# Side-chain changes in a minibinder against a DUF86 domain-containing protein

The target was a DUF86 domain-containing protein from Geobacteraceae.

Target sequence: MSSERDIRDYLVDMNDALQSIREFTQDMSYDEFCNDKKTIYAVTRAFEILGEAAKHVDEGTRCRYPGVPWRMIAGMRDKLIHEYFGIALDIVWSSVQEDLPELQRDLEPVLEELVKNYA

Starting binder sequence: MSALERLMRETDEAIDEALDNYDPYDAMHLFMAKYRAKIAPTPATKARLRRVYARFEERRAARRQ

The predicted pose of the binder on its target:
Amino acid sequence: MSSERDIRDYLVDMNDALQSIREFTQDMSYDEFCNDKKTIYAVTRAFEILGEAAKHVDEGTRCRYPGVPWRMIAGMRDKLIHEYFGIALDIVWSSVQEDLPELQRDLEPVLEELVKNYA
Amino acid sequence: MSALERLMRETDEAIDEALDNYDPYDAMHLFMAKYRAKIAPTPATKARLRRVYARFEERRAARRQ
């Protein structure tokens, strides 16, 4: 299998997950988020998808784009334990509000190079 | 050691601590603020890094209580 095709799938998965999280929470207050179990599950699952996909991005790509927090993103899959272990919803919410817009911007050049080039 | 160099080192330690305690969201906050201050050390990027680091310390202190 071509590693170039595999990485495109993972990068698309990362971008789709980021976009979904932002859309799921876009018009929501923190209090509304905390009381919306369906949205919490959806956001949690999307972060897991994001983290799993990031684990498969090759070292060459990671080195070319050192501003993307690849290691931390990959760690999200390993940490994400919702209500069972007392997920810190304030931390998740803070990440959604403060990190994801910047992360999505930082991922744009990666998508431009590796995904848009095949078009 | 300059104040910025010390803050950068302390932030690296905080990132490792956050990851060791299964807080990848805190680690990501710290990393993104640190990287911006590294590549463009302006008053704004330094202030962001200080705020993110201070918030992490507050959260760490609250966890101990």

All structures and binding outcomes described here were predicted by computation rather than measured.

## Trial 1: Y25S

Binder Y25, in helix 2, lay against target F47, M76, L80, I91, V92 and S95. In the Y25S variant, the predicted hold on the target was far weaker than in the starting design, which remained the template for further changes. No reliable pose emerged. Serine was probably too small and polar for this largely hydrophobic patch.

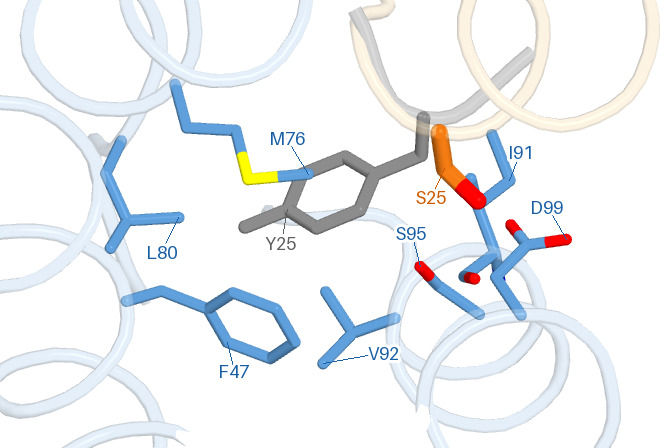
Y25S laid onto the template's pose, with the old side chain gray, the new one orange and target residues, including F47, M76 and V92, blue. These views use one predicted model apiece and draw its polar contacts as dashes; the text follows the consensus of the predictions, so the two can differ.

## Trial 2: F31W

Binder F31, in helix 2, touched target V68, P69 and M72. The F31W variant was predicted to bind about as well as the template and was not kept. Tryptophan preserved those contacts and added target G67, suggesting room for a larger aromatic ring but little benefit from it.

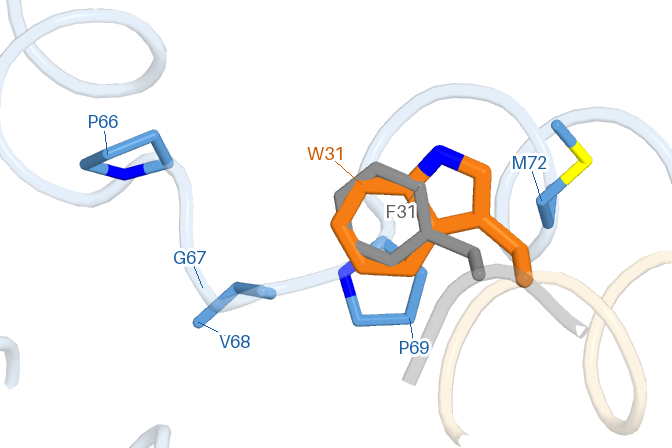
F31W beside target G67, V68, P69 and M72.

## Trial 3: P24D and M32Y

In binder helix 2, P24 rested on target G75, M76 and K79, and M32 on target P69, E102 and L103. The computed effect of P24D with M32Y was strongly negative, so the template stood. The variant could not be placed with confidence. A charge against nonpolar atoms or an ill-fitting ring could have been responsible.

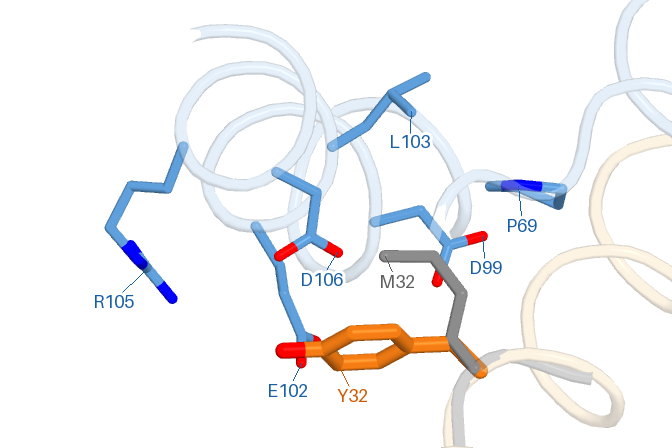
M32Y laid onto the template's pose, near target P69, E102 and L103.

## Trial 4: D26L

Binder D26, in helix 2, only grazed target I91. Incorporating D26L greatly boosted predicted affinity, and this variant became the template. Leucine settled against target I91, while binder R55 gained a salt bridge to target D90. A hydrocarbon side chain presumably suited the isoleucine better than a carboxylate, which is costly to remove from water.

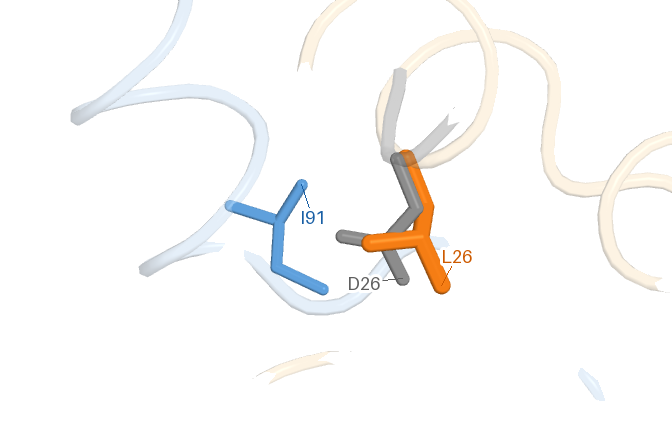
D26L beside target I91.

## Trial 5: P24F and M32K

Binder P24 contacted target G75, M76 and K79, while binder M32 met target P69, D99, E102 and L103. When the binder was modified through P24F and M32K, its modelled affinity fell steeply, and both were discarded. With no dependable pose, possible crowding by phenylalanine could not be separated from the cost of burying lysine.

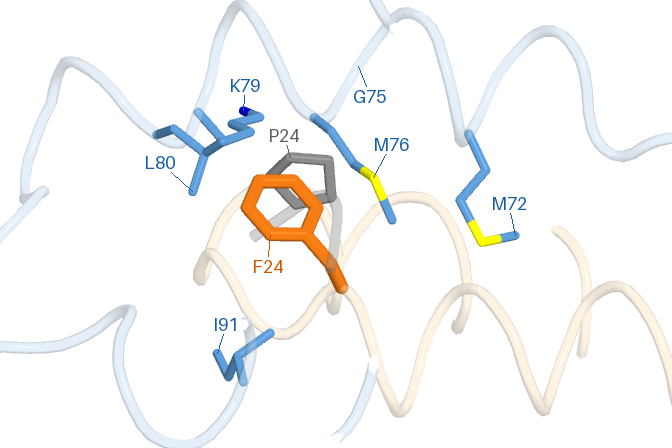
P24F near target G75, M76 and K79.

## Trial 6: Y25G and F31H

Binder Y25 now touched target F47, M76 and V92, and binder F31 covered target G67, V68, P69 and M72. With Y25G and F31H, the computed hold on the target was much weaker, and neither was retained. Glycine made only glancing contact. Histidine stayed against target P69 and M72 and hydrogen-bonded to the target backbone at P66 and G67. These bonds apparently could not offset lost hydrophobic packing, although each change's share was unresolved.

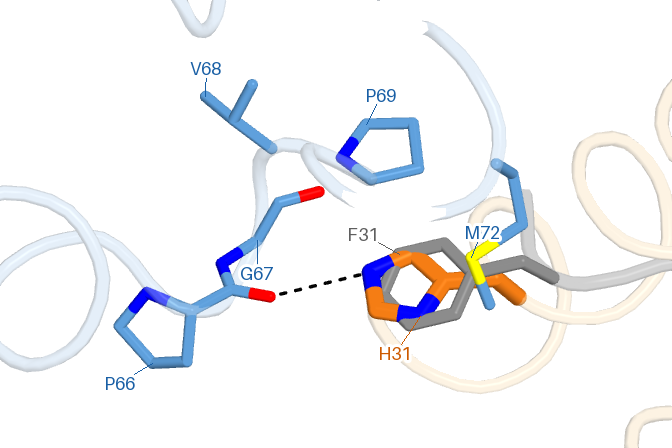
F31H beside target P66, G67, P69 and M72.

## Trial 7: F31L

The ring of binder F31 spanned target M72 and the target loop from G67 to P69. The F31L variant was expected to bind far less avidly than the template and was set aside. Its pose was uncertain. Since leucine is also nonpolar and tryptophan had been tolerated, the site seemed to need a broad aromatic face.

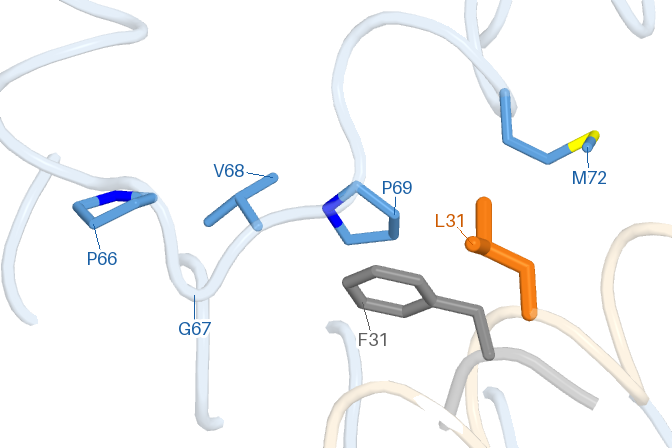
F31L near target G67, V68, P69 and M72.

## Trial 8: A27Y

Binder A27, in helix 2, sat against target M72. The predicted effect of A27Y on binding was negative, and alanine stayed. Tyrosine reached target M72 and M76, but in binder helix 1, D16 lost its salt bridge to target R71, and L19 lost contact with target R71 and M72. The added bulk may have displaced that helix.

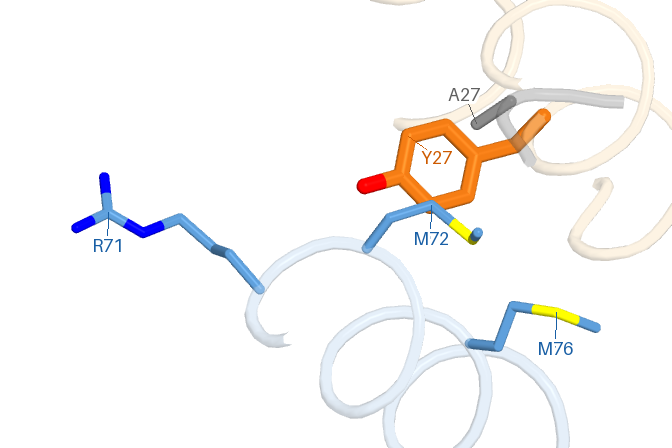
A27Y beside target R71, M72 and M76.

## Trial 9: Y25N

Binder Y25 engaged target F47, M76 and V92. Incorporating Y25N sharply reduced modelled affinity, leaving the template in place. No trustworthy pose was obtained. Like serine, asparagine probably offered these hydrophobic residues too little nonpolar surface.

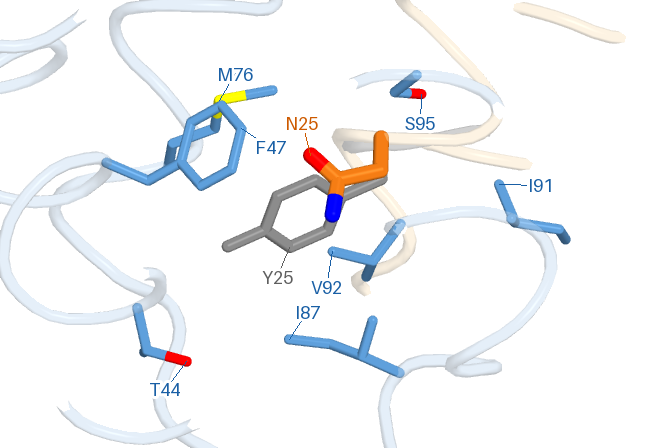
Y25N laid onto the template's pose, near target F47, M76 and V92.

## Trial 10: R36K

Binder R36, in helix 2, formed salt bridges with target E102 and D106, close to the like charge of target R105. With the binder modified through R36K, predicted affinity held steady, and arginine was retained. Lysine bridged only to target D106 but still touched E102, suggesting that either positive side chain could serve.

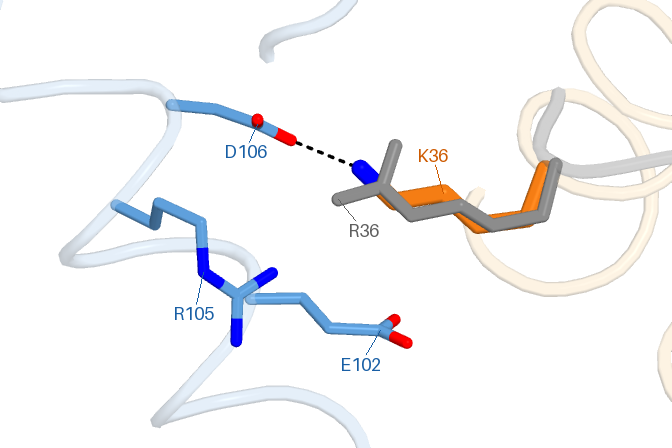
R36K beside target E102, R105 and D106.

## Trial 11: M32K

Binder M32 nestled among target P69, D99, E102 and L103. In the M32K variant, the predicted hold on the target was far weaker, and the change was dropped. No convincing pose resulted. Despite the nearby acids, this site probably called for nonpolar packing on target P69 and L103, where a charged amine would fit poorly.

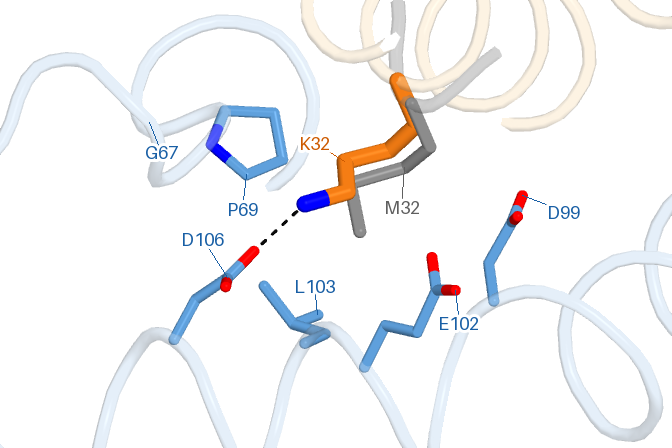
M32K near target P69, D99, E102 and L103.

## Trial 12: Y35F

Binder Y35, in helix 2, leaned on target G67. The Y35F variant was expected to bind about as well as the template, which was kept. Phenylalanine made the same contact, so the hydroxyl appeared dispensable.

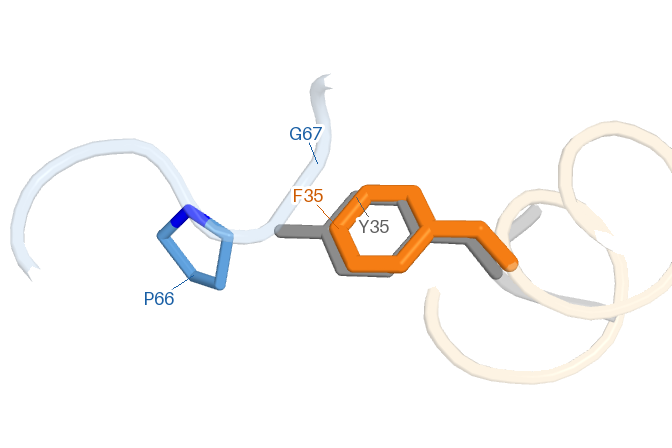
Y35F beside target P66 and G67.

## Trial 13: Y22G and Y35N

Binder Y22, in the loop before helix 2, made a backbone hydrogen bond to target K79, and binder Y35 touched target G67. The computed effect of Y22G with Y35N was positive, and both entered the template. Glycine kept the backbone bond, while asparagine scarcely reached target G67. The contacts did not explain the gain, and neither change could be credited alone.

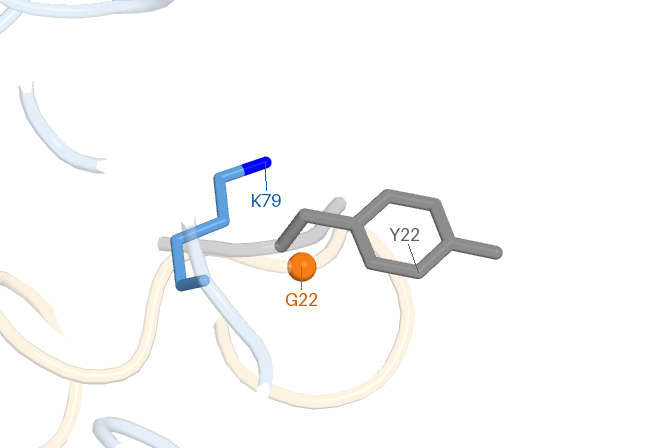
Y22G beside target K79.

## Trial 14: R51H

Binder R51, in helix 3, formed a salt bridge with target E98. Incorporating R51H greatly reduced predicted affinity, so arginine stayed. Histidine made no lasting target contact, and binder R48 lost its bridge to target E102. Shorter and mostly uncharged, histidine was probably unable to engage this acidic stretch.

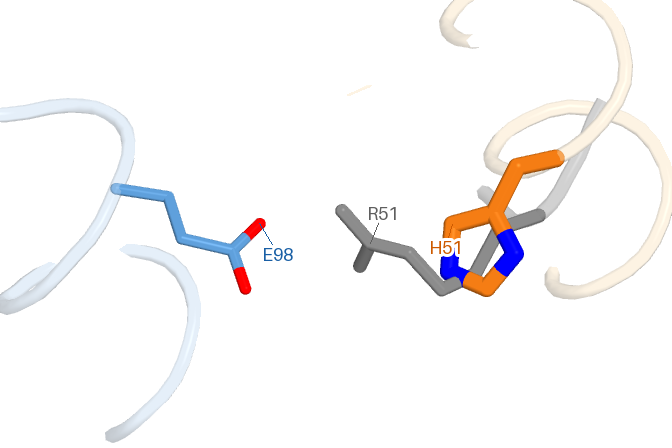
R51H near target E98.

## Trial 15: M32H

Binder M32 still contacted target P69, D99, E102 and L103. Once the binder was modified through M32H, its computed affinity fell markedly, and the template was unchanged. Histidine hydrogen-bonded to target D99 and D106 but no longer touched P69. As with lysine, a polar group seemed a poor substitute for methionine's flexible, nonpolar chain.

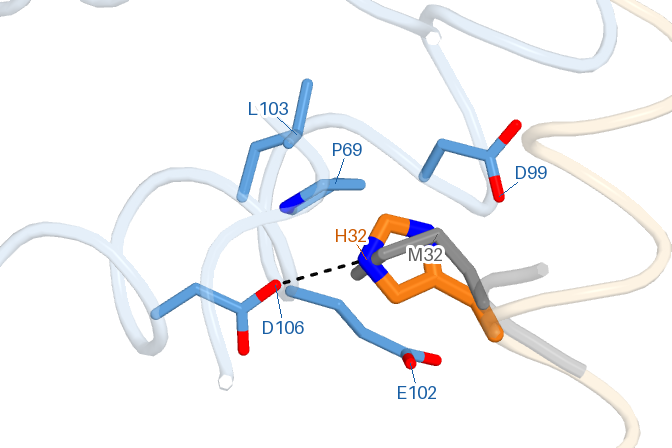
M32H among target P69, D99, E102, L103 and D106.

## Trial 16: Y25I

Binder Y25 rested on target F47, M76 and V92. In the Y25I variant, the modelled hold on the target was stronger, and it became the template. Isoleucine kept those partners and added target Y84 and F85. Taken with the serine, glycine and asparagine variants, this suggested that the position needed well-fitted hydrophobic bulk, though not necessarily a ring.

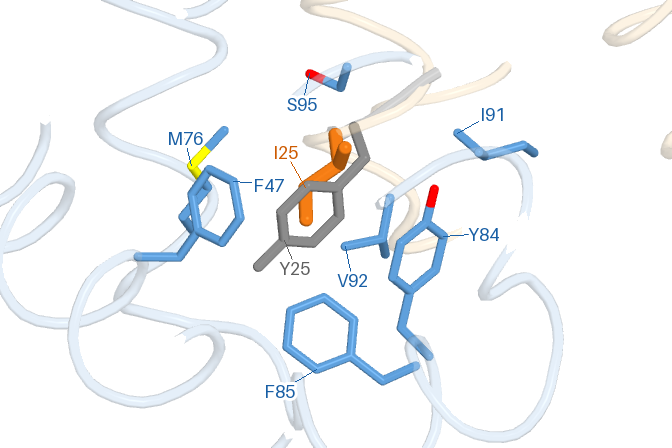
Y25I among target F47, M76, Y84, F85 and V92.

## Trial 17: D23Y and H29T

Binder loop residue D23 touched target Y84. Binder H29, in helix 2, lay along target S94, S95, E98 and D99, hydrogen-bonding to the last. The variant with D23Y and H29T was predicted to bind less avidly than the template and was not adopted. Tyrosine traded the target Y84 contact for a hydrogen bond to E83, and threonine retained only its packing and bond with target D99. Lost packing at either position may have been responsible.

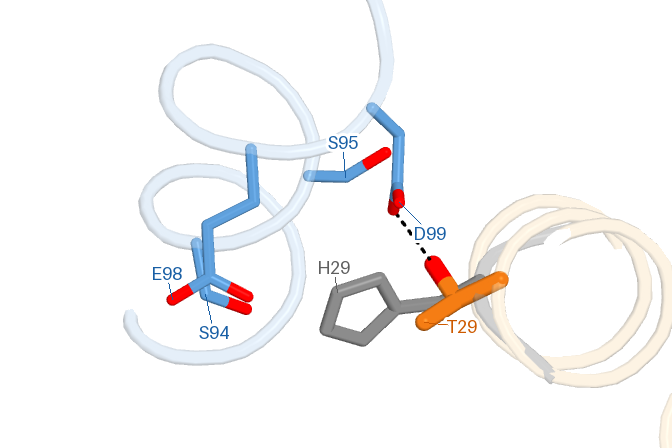
H29T beside target S94, S95, E98 and D99.

## The design with Y22G, Y25I, D26L and Y35N

The highest-ranked variant carried Y22G, Y25I, D26L and Y35N. It was predicted to bind far better than the starting design, with a confidently modelled interface.

Final binder sequence: MSALERLMRETDEAIDEALDNGDPILAMHLFMAKNRAKIAPTPATKARLRRVYARFEERRAARRQ

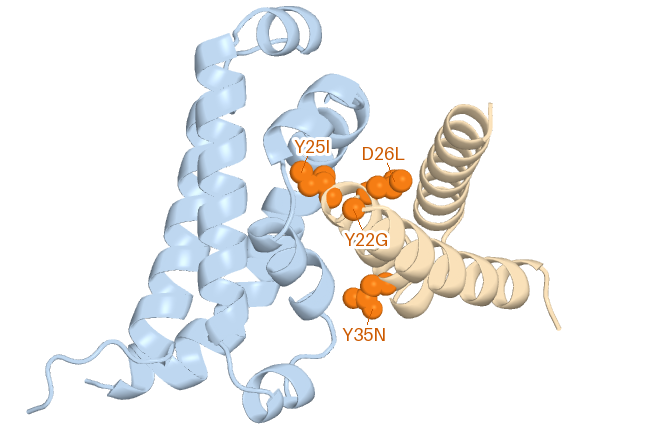
The whole final complex, with the target pale blue, the binder pale orange and side chains that differ from the start as orange spheres.

## What the predictions favored

The predictions favored a hydrophobic face on binder helix 2. It comprised isoleucine at 25 for the patch around target F47, M76 and V92, leucine at 26 for target I91, a large aromatic at 31 for target V68, P69 and M72, and methionine at 32 for target P69 and L103. Alanine was preferred to tyrosine at binder position 27. Binder D23, P24 and H29 were best left alone, and binder G22 and N35 were favored together, though all of these substitutions were assessed only in pairs.

Beside this face, positive binder side chains suited the target's acids: arginine at 51 for target E98, and arginine or lysine at 36 for target E102 and D106. On the binder, the predictions disfavored small or small polar residues at 25, leucine at 31, lysine or histidine at 32, and histidine at 51. Variants that gave up nonpolar packing fared worse even when they gained hydrogen bonds.